Side-chain replacements in a nanobody designed against a YtzH-like protein

Target, a YtzH-like protein from Sporolactobacillaceae: MSLTANDRLNLIKDILRTHHLDGAASSSEYQQLYRTAQTLINDSNEQVTNANETLQAISDYSAKGMSLSGYDDHITENKDNLNSWLQTLNHNHPSKGWFAQRL

Starting nanobody: EVQLAESGGGLVEPGGSLRLSCAASGRISGIIFSGWGRQAPGKQRELVATIYLSGNTEYVDSVKGRFTISRDNAKNTVYLQMNSLKPEDTAVYYCNALYFNDGGPPEESWGQGTQVTVSS

Backbone model:
């Protein structure tokens, strides 16, 4: 079963919340976040109004997170961004509140 | 794989300018960001400027307003314009790229480095 746009947004939010709460991330979490954000950005059949700039920022954050060679406090330096991105994605989810769809 | 070749380093007086170039070849369609790092004597390498696939850029605070990263996609080349150079900028500068190969985990390439020396 292929993932819907809402499924992908929920996955992004879950990963961002984990990064924000735990202050730690793995390379596989960054990879998953990057690929999921890019899929939403590139999918011409899906509409995520006012979220494209935020998805681009999340994609950039994920790309940098996959490179651990030059950055120490990636999550800490992005704590405010993580919050802001989550708020933006909550306002621009497809049709229904994403909390109501967690069955 | 992505191969990276730097050029443009040299000796310059404080307050001077240099432009570094990094030509990328190989599997360049998989690049998801490019950047410049530097390693000063006795210090660890640090990324100082990054340009993402989106075109967004980031800088470490010590170079903001003085260094500018840019990209020419037609030439597969990334540049670092360094203005108002200070002795503290003396380092070997390395071009860097993060990229995906055939669906595996991302890989990171670094160039061989180019020396920048800022000396009165």
């Amino acid at each position: 079963m292929s993932l819907t746009a809402n499924d992908r947004l929920n996955l992004i939010k879950d990963i961002l919340r984990t990064h924000h709460l735990d202050g730690a991330a793995s390379s596989s979490e960054y990879q998953q976040l990057y690929r999921t954000a890019q899929t939403l950005i590139n999918d011409s059949n899906e509409q995520v109004t006012n979220a494209n700039e935020t998805l681009q920022a999340i994609s950039d954050y994920s790309a940098k997170g996959m490179s651990l060679s030059g950055y120490d406090d990636h999550i800490t330096e992005n704590k405010d961004n993580l919050n802001s991105w989550l708020q933006t994605l909550n306002h621009n989810h497809p049709s229904k509140g994403w909390f109501a769809q967690r069955l | 794989e992505v191969q990276l070749a730097e050029s443009g380093g040299g000796l310059v007086e404080p307050g001077g300018s240099l432009r570094l170039s990094c030509a990328a070849s190989g599997r360049i369609s998989g690049i998801i960001f490019s950047g410049w790092g530097r390693q000063a004597p006795g210090k660890q390498r640090e990324l100082v400027a990054t340009i993402y696939l989106s075109g967004n850029t980031e800088y470490v605070d010590s170079v903001k307003g003085r260094f500018t990263i840019s990209r020419d996609n037609a030439k597969n080349t990334v540049y670092l314009q360094m203005n108002s150079l200070k002795p503290e900028d003396t380092a070997v500068y390395y071009c860097n790229a993060l990229y995906f190969n055939d669906g595996g985990p991302p890989e990171e390439s670094w160039g061989q480095g180019t020396q920048v020396t800022v000396s009165s």

The site is a helical surface of the target that includes Gln31, Tyr34 and Arg35 and the stretch from Gln56 to Ser67. All structures and outcomes here are computed predictions, plausible but untested by experiment. Residues are numbered sequentially along each chain, without an antibody numbering scheme. Each candidate carries one nanobody replacement and is compared with the parent, the best design up to that point.

The first candidate, Gly103Pro, alters a CDR3 residue that only grazes target Arg35. By the model, it is about as likely to bind as the parent, which is retained. Pro103 has no stable contact. Binder Asp102 gains a salt bridge to target Arg35 and binder Ile32 reaches target Met66, without evident benefit.

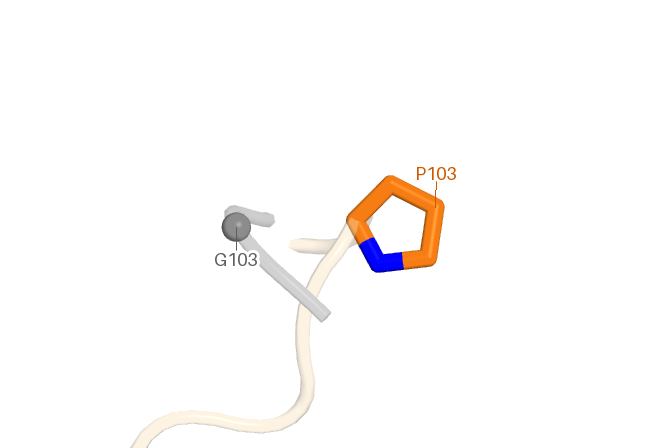
Gly103Pro, with the old binder superposed on the new pose and no target residue near enough to draw; close-ups show old side chains in gray, new ones in orange and target residues in blue. Only one of the repeated predictions is pictured each time, with dashes for its possible hydrogen bonds; the text counts only contacts that most of the models share.

Ser54Gly removes a CDR2 side chain that lies against target Gln56 and hydrogen-bonds to Asp60. The model makes this candidate far less likely to bind, and cannot place it reliably. Losing the hydroxyl that serves Asp60 probably matters, and glycine may also loosen the loop.

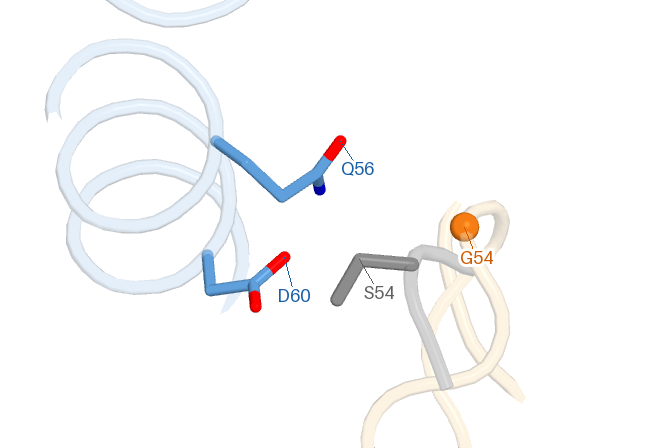
Ser54Gly with target Gln56 and Asp60.

Phe33Arg replaces a CDR1 ring that rests on target Ala63, Lys64 and Ser67. Binding becomes far less likely by the model, and no dependable pose emerges. A long, positively charged side chain may be unwelcome so near the target's lysine.

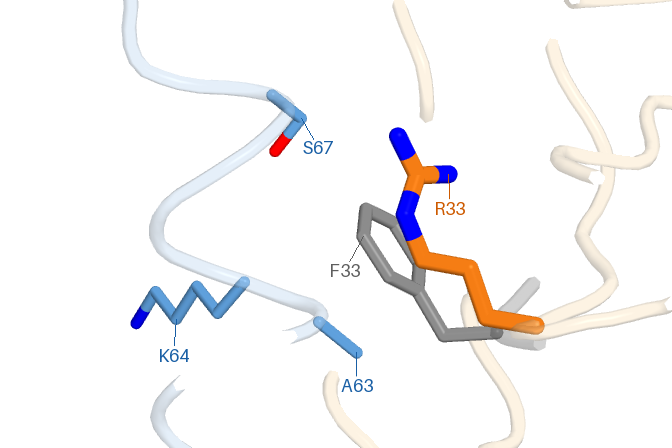
Phe33Arg with target Ala63, Lys64 and Ser67.

In Tyr52Asn, the outgoing CDR2 residue spans target Asp60, Ala63 and Lys64. This candidate is much less likely to bind, by the model, and its placement is uncertain. Asparagine is presumably too small and polar to cover the surface that the ring covers.

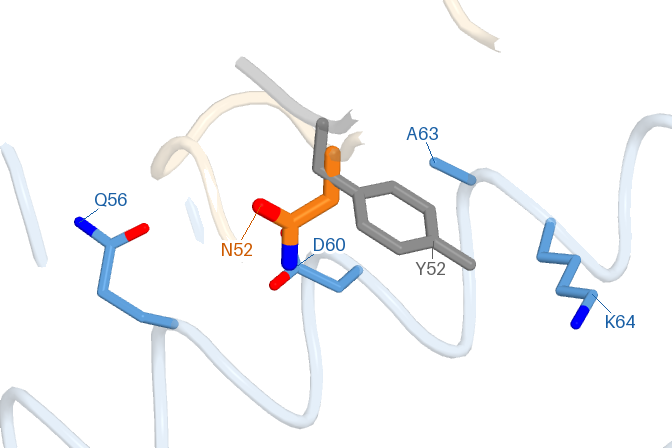
Tyr52Asn superposed on the parent's pose, with target Gln56, Asp60, Ala63 and Lys64.

Pro105Arg changes a CDR3 residue at the fringe of target Gln31. The model finds it more likely to bind, and it becomes the parent. Arg105 has no lasting target contact, while binder Ile32 picks up target Met66 and binder Phe33 leaves target Lys64. These shifts do not clearly explain the gain, especially as the same Met66 contact appears with Gly103Pro.

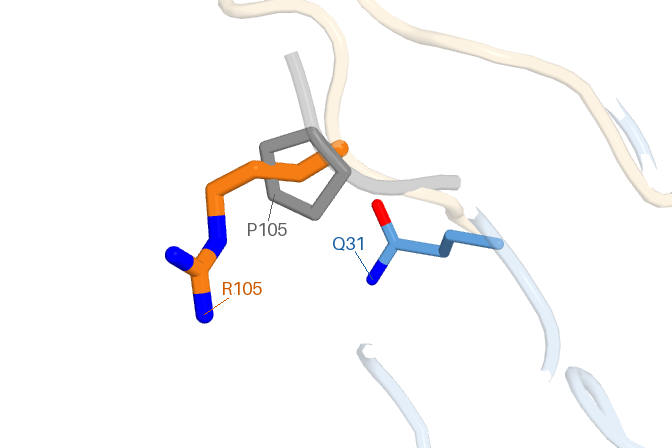
Pro105Arg with target Gln31.

Leu98Ile reshapes a CDR3 side chain that leans on target Met66. The result is less likely to bind, by the model, and is dropped. Ile98 meets Ser67 instead. Binder Ile32 and Tyr52 lose target Met66 and Ala63, respectively, as other binder residues pick up target Lys64, Leu68 and Tyr71. Branching next to the backbone may nudge the nanobody into a poorer fit.

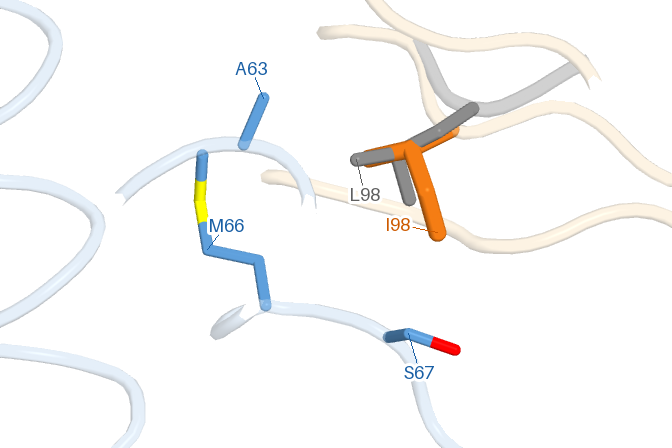
Leu98Ile with target Ala63, Met66 and Ser67.

Phe100Val shrinks the CDR3 residue nestled among target Tyr34, Arg35 and Met66. By the model, binding is less likely. Val100 keeps no consistent contact, and binder Ile32 comes away from target Ala63 and Met66. Valine seems too short to fill a patch that offers a ring both aromatic and aliphatic surfaces.

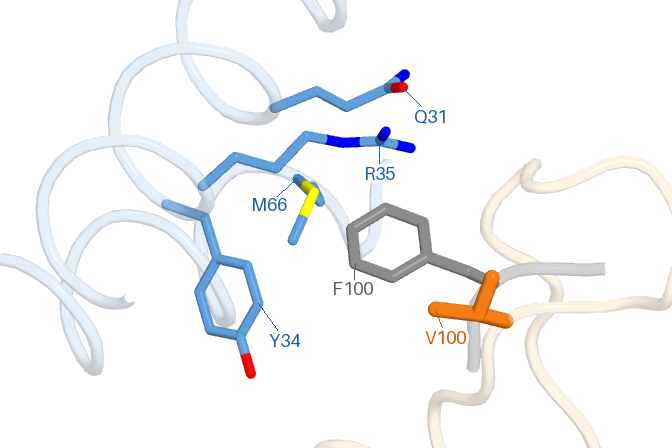
Phe100Val with target Gln31, Tyr34, Arg35 and Met66.

Ile32Val trims a CDR1 side chain touching target Tyr34, Ala63 and Met66. The modelled likelihood of binding hardly moves, and the parent stays. Val32 holds Tyr34 and Ala63 but falls short of Met66, suggesting that this last contact is dispensable here.

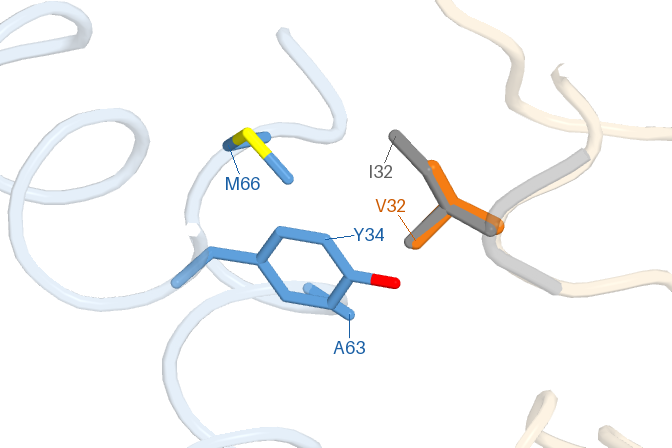
Ile32Val with target Tyr34, Ala63 and Met66.

Phe33Tyr adds a hydroxyl to the ring that now lies on target Ala63 and Ser67. The model rates it about as likely to bind as the parent, and it is not adopted. Tyr33 preserves the packing and hydrogen-bonds to Ser67, a bond that may merely replace one to water.

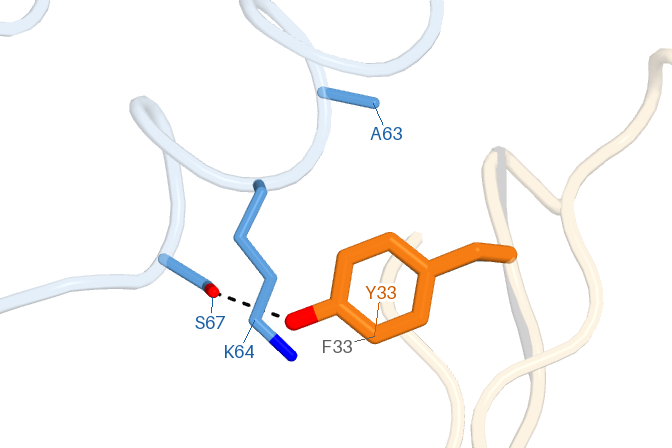
Phe33Tyr with target Ala63, Lys64 and Ser67.

Leu53Pro replaces a CDR2 residue in marginal contact with target Tyr34 and Gln38. This candidate is more likely to bind, by the model, and takes over as parent. Pro53 settles against Tyr34 and Ala63, and the backbone of binder Ser54 gains a hydrogen bond to target Asp60, although binder Tyr52 gives up Ala63. The compact ring probably fits closer to the helices while holding the loop in a shape that suits Asp60.

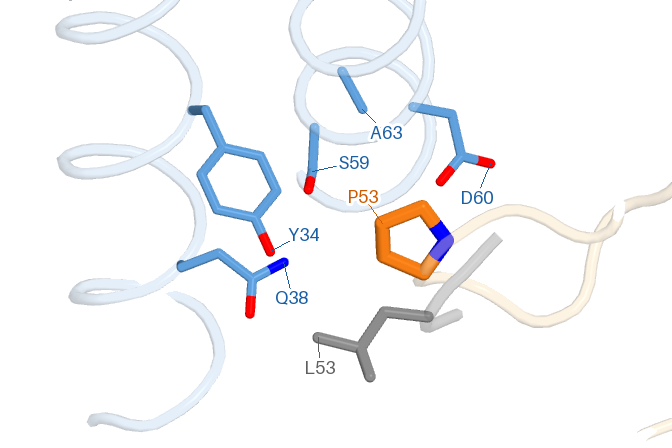
Leu53Pro with target Tyr34, Gln38, Ser59, Asp60 and Ala63.

Glu58Gly removes the CDR2 carboxylate that forms a salt bridge with target Lys64. By the model, the candidate is far less likely to bind. Gly58 has no persistent contact, and the backbone bond from binder Ser54 to target Asp60 also disappears. The charge pair appears to help anchor the whole loop, though glycine's flexibility could add to the loss.

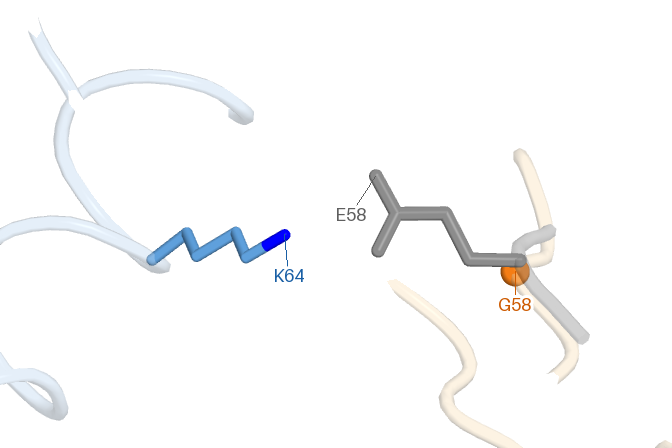
Glu58Gly with target Lys64.

Phe33Tyr returns on the parent containing Pro53, where the phenylalanine still touches target Ala63 and Ser67. The candidate is no more or less likely to bind, by the model, and is set aside. The hydrogen bond to Ser67 forms again, apparently with little net value.

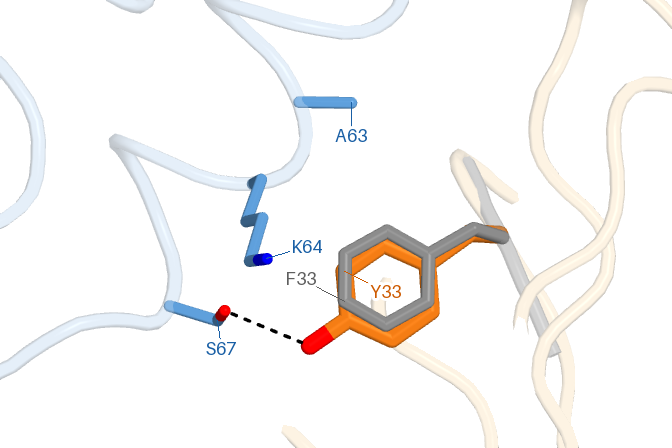
Phe33Tyr in the Pro53 background, with target Ala63, Lys64 and Ser67.

Phe33Thr exchanges that same ring, on target Ala63 and Ser67, for a small polar side chain. Binding is more likely by the model, so this becomes the parent. Thr33 only brushes Ala63, and no new contact accounts for the gain. The ring's packing seems unnecessary, and a small neutral residue may ease crowding without bringing the charge that arginine does.

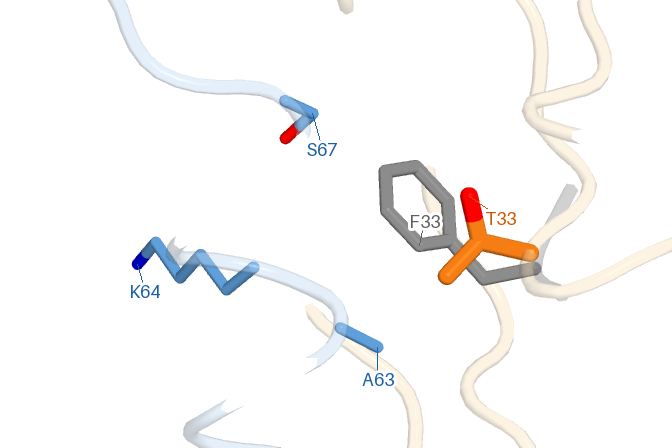
Phe33Thr with target Ala63, Lys64 and Ser67.

Leu98Phe enlarges a residue that by now only skims target Ala63, Met66 and Ser67. The model sees essentially the same likelihood of binding, leaving the parent in place. Phe98 presses on Met66 and Ser67 and binder Glu58 adds packing against target Lys64, but binder Pro106 loses Met66. The changes may cancel out. Like leucine and unlike isoleucine, phenylalanine is unbranched at its first side-chain carbon, which could be why it is tolerated.

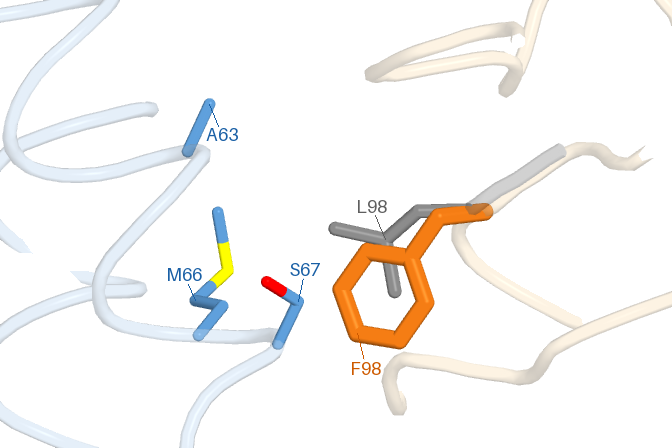
Leu98Phe with target Ala63, Met66 and Ser67.

Tyr99Asn alters a CDR3 residue with no regular target contact. It is about equally likely to bind, by the model, and is not kept. Asn99 also stays clear of the target, so this side chain probably contributes little to recognition.

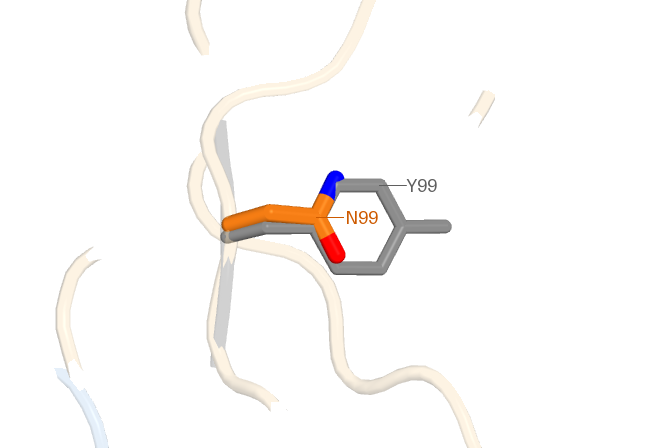
Tyr99Asn, with no target residue near enough to draw.

Pro53Tyr puts an aromatic side chain where proline now meets target Tyr34, Asp60 and Ala63. The model judges this less likely to bind. Tyr53 lies against Gln38 instead, and although binder Tyr52 regains target Ala63, the backbone bond from binder Ser54 to target Asp60 is lost. Like the original leucine, tyrosine seems unable to supply proline's close fit and backbone restraint.

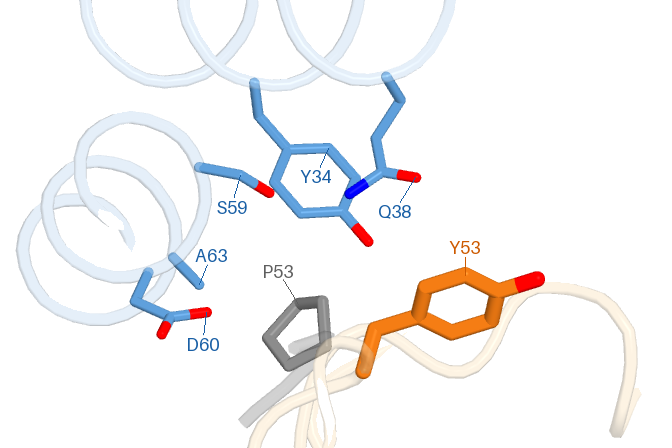
Pro53Tyr with target Tyr34, Gln38, Ser59, Asp60 and Ala63.

Glu58Asp shortens the acidic partner of target Lys64. By the model, this makes binding less likely, and the parent is retained. The salt bridge survives, but binder Pro53 parts from target Asp60 and Ala63. The shorter side chain may reach the lysine only by pulling the loop out of position, so length appears to matter as well as charge.

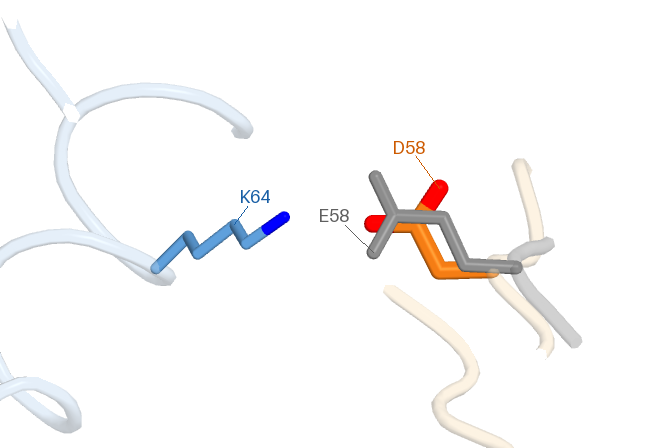
Glu58Asp with target Lys64.

The best design overall is Phe33Thr + Leu53Pro + Pro105Arg. By the model it is far more likely to bind than the starting nanobody, although confidence in its predicted interface is only moderate.

Final nanobody: EVQLAESGGGLVEPGGSLRLSCAASGRISGIITSGWGRQAPGKQRELVATIYPSGNTEYVDSVKGRFTISRDNAKNTVYLQMNSLKPEDTAVYYCNALYFNDGGRPEESWGQGTQVTVSS

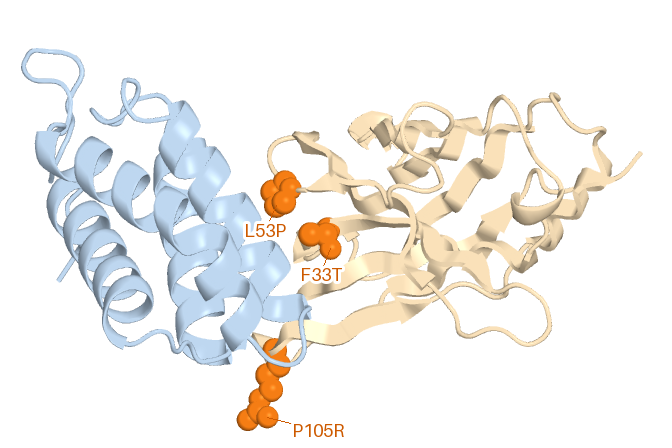
The final complex, with the target in pale blue, the binder in pale orange and the side chains that differ from the start as orange spheres.

The predictions favor a binder whose CDR2 fits closely around target Asp60, Ala63 and Lys64. This means an aromatic ring at binder position 52, proline at 53, a hydrogen-bonding serine at 54 and a full-length glutamate at 58. Binder Asn56 also bonds to target Asp60, but is never varied. On the neighboring patch, target Tyr34, Arg35 and Met66 favor a large hydrophobic side chain such as binder Phe100, with isoleucine or valine alongside at 32. The binder's Gly104 backbone bond to target Arg35 and its Pro106 packing against target Gln31 and Met66 complete the interface, and are likewise untested.

Elsewhere on the binder, the predictions favor small, neutral threonine at 33 and, for unclear reasons, arginine at 105. They accept leucine or phenylalanine at 98 and are indifferent to the replacements tried at 99 and 103. They weigh against shrinking the side chains at 52, 54, 58 or 100, and against arginine at 33, tyrosine at 53 and isoleucine at 98. Extra contacts toward target Ser67 bring no predicted advantage.